Shaping a minibinder around an exposed helix

An exposed helix poses a mixed chemical problem: its greasy side chains offer surface to bury, while its polar groups are costly to strip of water unless they find new partners. The target here, a Tat pathway signal protein from Gammaproteobacteria, presented a largely helical site with aliphatic, aromatic and basic residues close together. All structures and binding outcomes below were computed, with no measured affinities behind them.

Target sequence: MIKRRTFVQGAMVSAGMSLLPASHAADMRTSLQKSDLVYITALKSDGKESSCQSEIWYVWDGADIYVCTATTAWRTRAAKKGLDRSRIWVGDVGNWQSSGGKYKDLPALEAATSVISDTNTHQMALERFGSKYTMAWITYGPIFRKGLADGSRSLIRYRPLTI

Starting binder, 92 residues: MKLDLSPEVIEKYQKLTGFSLEEAKEILKELGQRLQDPKIRNAFINAKKIVLKHGPDSEETKKYLKKTFGVDDEAEARDKLIFLIKNIPLNQ

Initially, the binder's Leu31, Ile40, Phe44 and Phe69 gathered around target Ile138. Binder Phe19 and Ile27 lay against target Pro142, while binder Glu23 and Glu30 formed salt bridges with target Lys146 and Arg145, respectively. Each trial mutated the incumbent, the best design so far, and was judged against it.

Trial 1 made the mutations L31I and F69Y, and computed binding went down. Binder Ile31 still met target Ile138, but the ring at 69 exchanged that residue for target Ala136 while keeping Met135. Elsewhere, binder Leu81 reached target Thr139, and binder Glu23 lost its salt bridge. The losses may have outweighed the new packing.

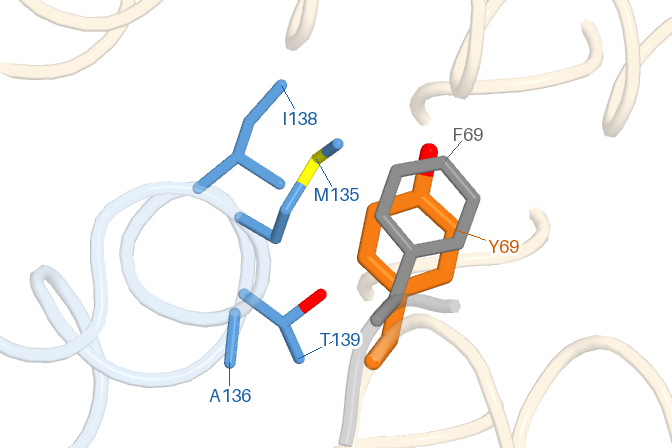
F69Y is shown with the old side chain gray, the new one orange, and target Met135, Ala136, Ile138 and Thr139 blue. Throughout, dashed lines are the polar contacts of just the one model drawn; the text counts only contacts that most of the models share.

Trial 2, F19W with V71N, was predicted to bind far worse. Binder Phe19 had rested on target Pro142 and Lys146, and binder Val71 on target Thr139. The variant could not be placed reliably, so its contacts were unknown. A bulkier ring or a polar amide might each have disturbed nonpolar packing.

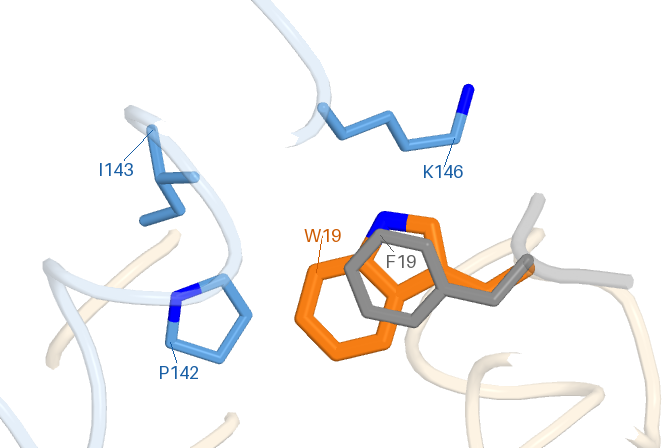
F19W is shown beside target Pro142, Ile143 and Lys146.

Trial 3 combined L31I, R34L, K39M and E74Y, and predicted binding was greatly reduced. Binder Leu31 and Arg34 had contacted target Ile138 and Trp137, whereas binder Lys39 and Glu74 had only grazed target Met135 and Tyr140. No dependable complex emerged, suggesting that simply trading charges for greasier groups was insufficient.

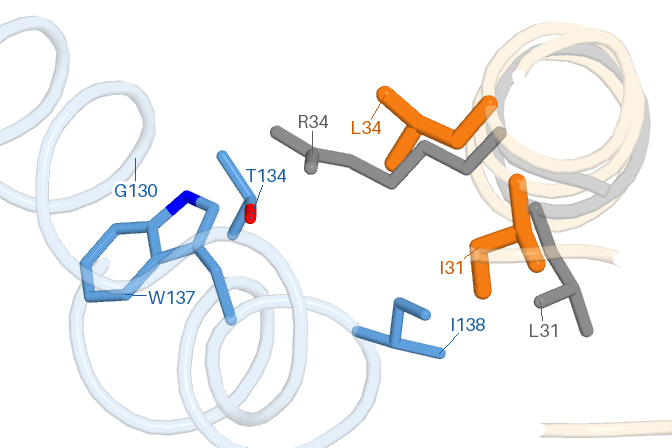
R34L and L31I appear with target Thr134, Trp137 and Ile138.

In trial 4, E30L, R34K and F69Y were predicted to diminish binding sharply. Leucine could not preserve binder Glu30's salt bridge to target Arg145, and the other mutations altered side chains lying on target Trp137, Met135 and Ile138. The missing charge pair was a plausible cause, though the variant's placement was too uncertain to tell.

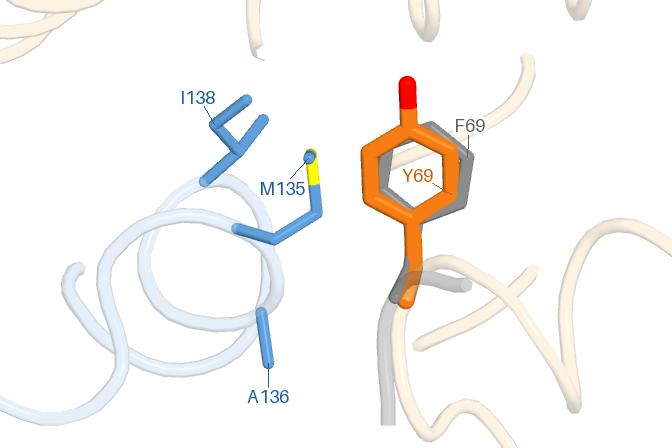
F69Y is drawn with target Met135, Ala136 and Ile138.

Trial 5 introduced R34I, T68V, F69L and A77E, and computed binding went far down. Binder Ala77 had sat against target Tyr140, where a long, charged glutamate may have fitted poorly. However, the other mutations changed the neighbors of target Trp137, Met135 and Ile138, and no trustworthy arrangement was available to separate these effects.

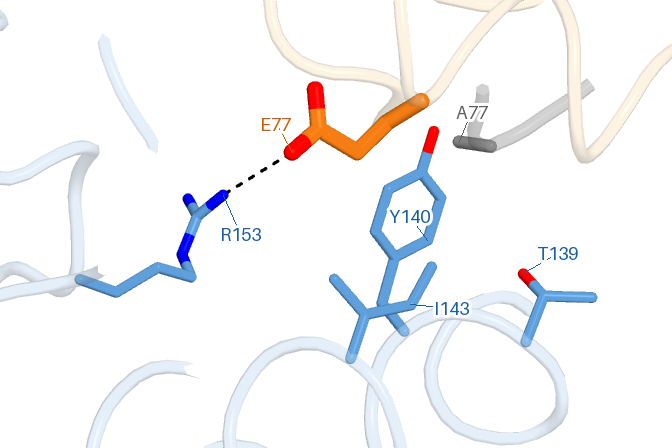
A77E is shown among target Thr139, Tyr140, Ile143 and Arg153.

With E30I, L31M, R34F and E74L, the binder of trial 6 was predicted to bind much worse. It again lacked the acid that had paired with target Arg145, and offered hydrocarbon where binder Glu74 had brushed target Tyr140. It found no convincing orientation, perhaps because nonpolar surface specifies geometry less sharply than polar pairs do.

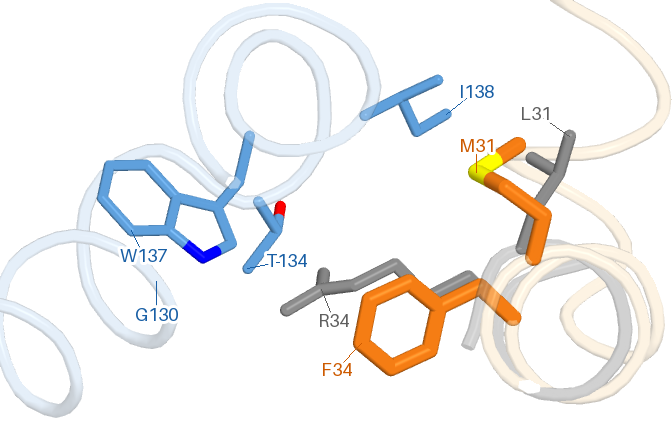
R34F and L31M, overlaid on the earlier design's pose, appear with target Trp137 and Ile138.

Trial 7 paired R34Y with E74D, and predicted binding was improved. Whereas binder Arg34 had leaned on target Trp137, the tyrosine lay against target Ile138, which binder Phe69 ceased to contact. Binder Asp74 made a hydrogen bond to target Tyr140, suggesting that the shorter acid positioned its carboxylate better. Either mutation could have supplied the gain, and both entered the incumbent.

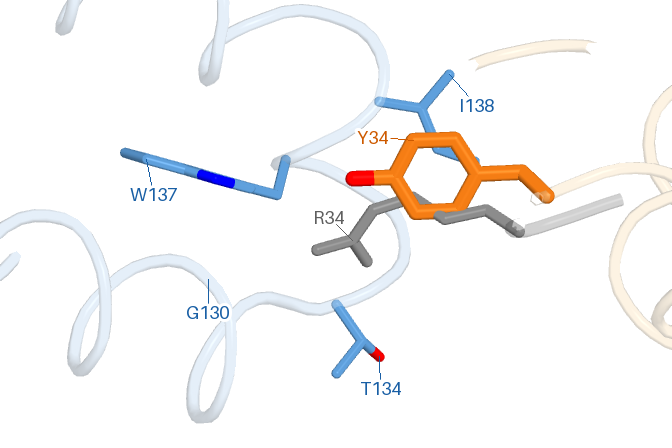
R34Y is drawn beside target Thr134, Trp137 and Ile138.

F44Y and D74N, in trial 8, sent computed binding steeply down. Binder Phe44 had touched target Ile138, where an added hydroxyl might have been buried without a partner. Asparagine removed the charge from binder Asp74, possibly weakening its hydrogen bond to target Tyr140. Although both changes looked conservative, the binder no longer had a well-defined placement.

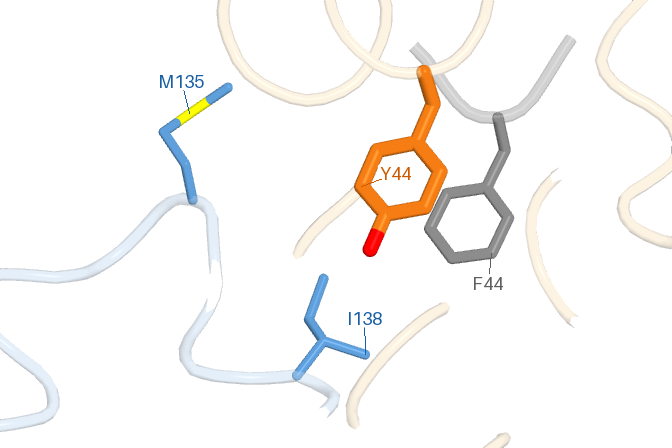
F44Y appears with target Met135 and Ile138.

Trial 9 brought F19Y, E26Q, I27V and E59P, which together were predicted to boost binding. Binder Tyr19 kept the contacts with target Pro142 and Lys146, and the smaller binder Val27 still reached Pro142. Binder positions 26 and 59 had no persistent target contact before or after. The contacts did not explain the gain, but all four mutations were carried forward.

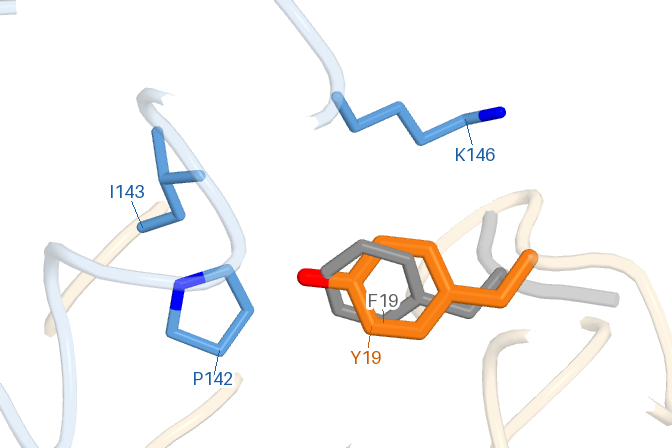
F19Y is shown with target Pro142, Ile143 and Lys146.

Trial 10 tested L3I, V27I and K80I, and predicted binding was reduced. Binder position 3 stayed out of steady contact, while 27 and 80 kept their target partners, Pro142 and Ile143. Binder Glu76 also reached Ile143, but binder Val71 left target Thr139 and binder Asp74 lost its hydrogen bond. The cost may therefore have arisen away from the mutated positions.

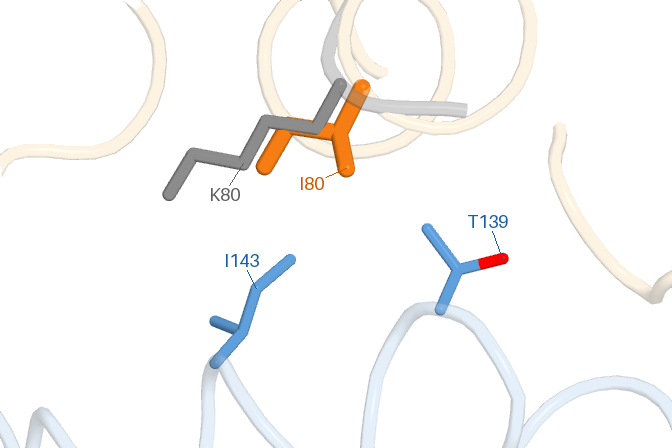
K80I is drawn near target Thr139 and Ile143.

Trial 11, comprising Y34V, F69Y, G70E and E76R, was predicted to bind far worse. Unlike the glycine, binder Glu70 packed against target Trp57 and Ala136, with a hydrogen bond to Trp57 and a backbone hydrogen bond to target Tyr140, but it also approached the like-charged target Asp36. The binder shifted, its Val34 scarcely reached target Ile138, and its Asp74 lost the hydrogen bond. Repulsion and these losses plausibly outweighed the additions, which included packing by binder Leu31 and Ala43.

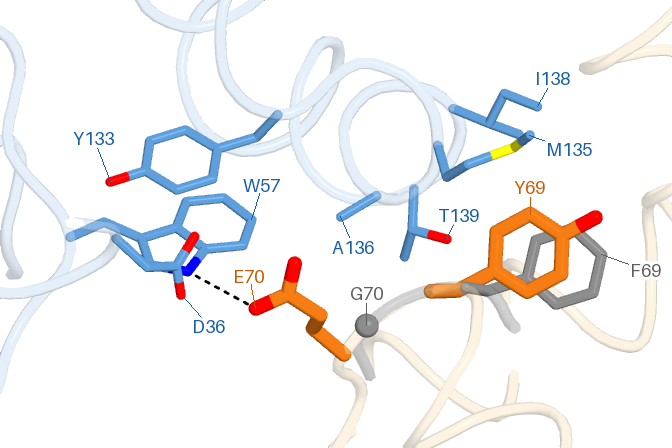
G70E and F69Y appear with target Asp36, Trp57, Met135 and Ala136.

In trial 12, G18W, Y19L, E23D and F44L greatly reduced predicted binding. Binder Leu19 missed target Pro142, binder Asp23 made no bridge to target Lys146, and binder Leu44 only skimmed target Ile138. The binder moved, with its Leu31 and Phe69 replacing Tyr34 and Ile40 against Ile138. The smaller side chains apparently lacked reach, and binder Trp18 added almost no contact in return.

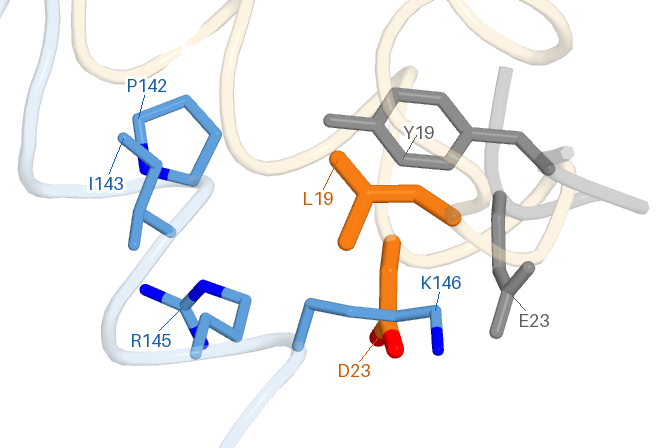
Y19L and E23D are shown beside target Pro142, Arg145 and Lys146.

Trial 13 made I40L, D72H, D74E and A77L, and computed binding dropped a long way. Binder Ile40 had covered target Met135 and Ile138, while the other positions had all bordered target Tyr140. Larger side chains may have crowded that tyrosine, although no credible bound structure confirmed it.

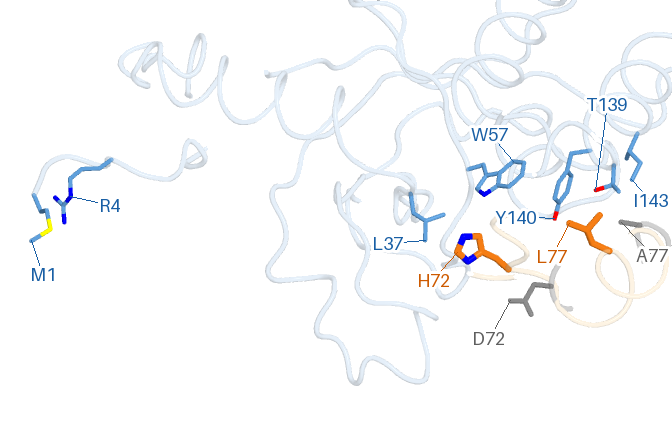
A77L and D72H are drawn with target Trp57, Thr139, Tyr140 and Ile143.

Y19L, E30R, K86D and L90E, in trial 14, were predicted to diminish binding. Binder Leu19 again lost target Pro142, and binder Arg30 put a positive charge beside target Arg145 in place of a salt bridge. Binder Ile40 also left target Ile138. These changes seemed likelier causes than those at binder positions 86 and 90, which made no lasting target contact.

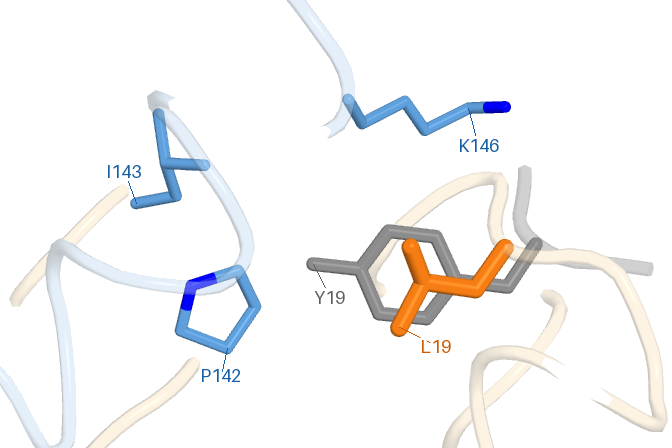
Y19L appears beside target Pro142, Ile143 and Lys146.

Trial 15 combined I40V, K80Q and L84Y, and computed binding went up. Binder Val40 kept target Ile138 but gave up Met135, while binder Gln80 stayed on target Ile143, now joined by binder Glu76. Binder Tyr84 lightly touched target Ile138, Thr139 and Pro142, where leucine had made no regular contact. A better fit along the helix was possible, though no mutation could be credited alone. This variant became the incumbent.

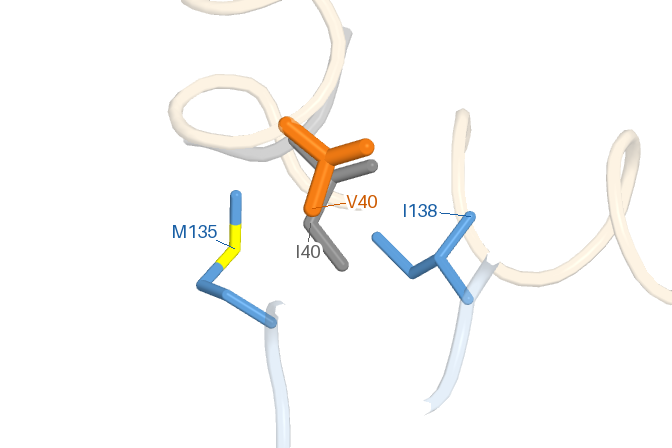
I40V is shown with target Met135 and Ile138.

Trial 16 introduced E30G, F69Q, D72F and E76I, and the variant was predicted to bind much worse. Glycine removed the partner of target Arg145 and may have loosened the binder's helix, while glutamine replaced the ring against target Met135. The other mutations removed acids near target Tyr140 and Ile143. Without a reliable pose, the cause remained open.

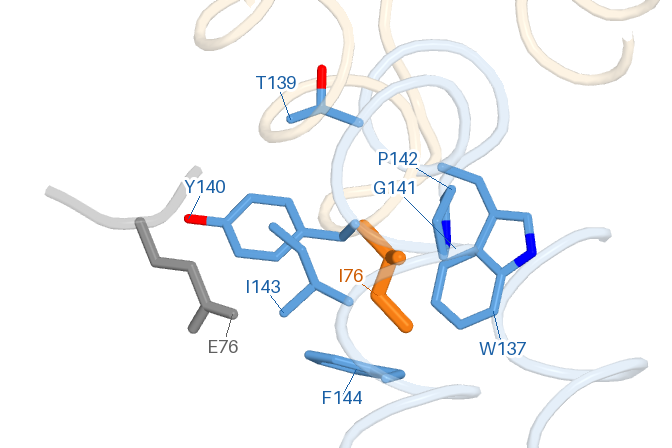
E76I, overlaid on the earlier design's pose, is drawn with target Thr139, Tyr140 and Ile143.

The best design overall was thus that of trial 15, which was predicted to bind far better than the start and had a confidently modelled interface. It carried F19Y, E26Q, I27V, R34Y, I40V, E59P, E74D, K80Q and L84Y.

Final sequence: MKLDLSPEVIEKYQKLTGYSLEEAKQVLKELGQYLQDPKVRNAFINAKKIVLKHGPDSPETKKYLKKTFGVDDDAEARDQLIFYIKNIPLNQ

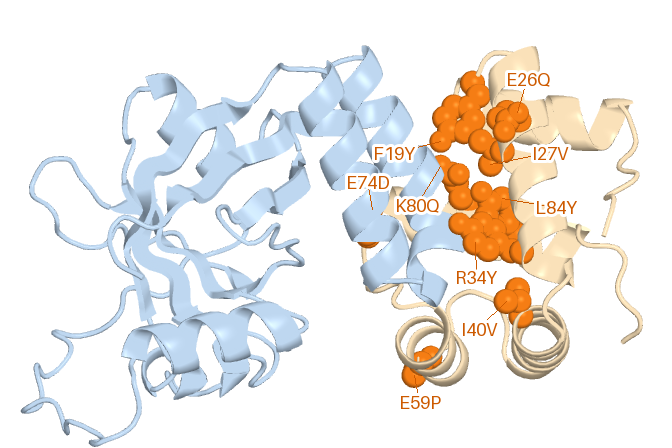
The whole final complex is shown with the target pale blue, the binder pale orange, and side chains that differ from the start as orange spheres.

Because mutations always came in groups, the preferences at single positions remained inferences. The predictions favored a nonpolar center, with the binder's aromatic Tyr34 and Phe44 and branched Val40 around target Ile138, and binder Phe69 on target Met135. Beside it, they favored compact side chains, with binder Val71 on target Thr139 and Tyr140, binder Ala77 on Tyr140, and binder Val27 on target Pro142. The binder's longer, polar Glu76 and Gln80 covered target Ile143. Aspartate was favored at binder position 74, although its hydrogen bond was not among the final design's main contacts.

At the basic end of the site, the predictions favored an aromatic ring at binder position 19 against target Lys146, and glutamates at 23 and 30 paired with target Lys146 and Arg145. They disfavored combinations that shortened, removed or reversed those acids, placed an acid near target Asp36, replaced interface rings with smaller side chains, enlarged binder Ala77, or traded charged residues wholesale for greasy ones.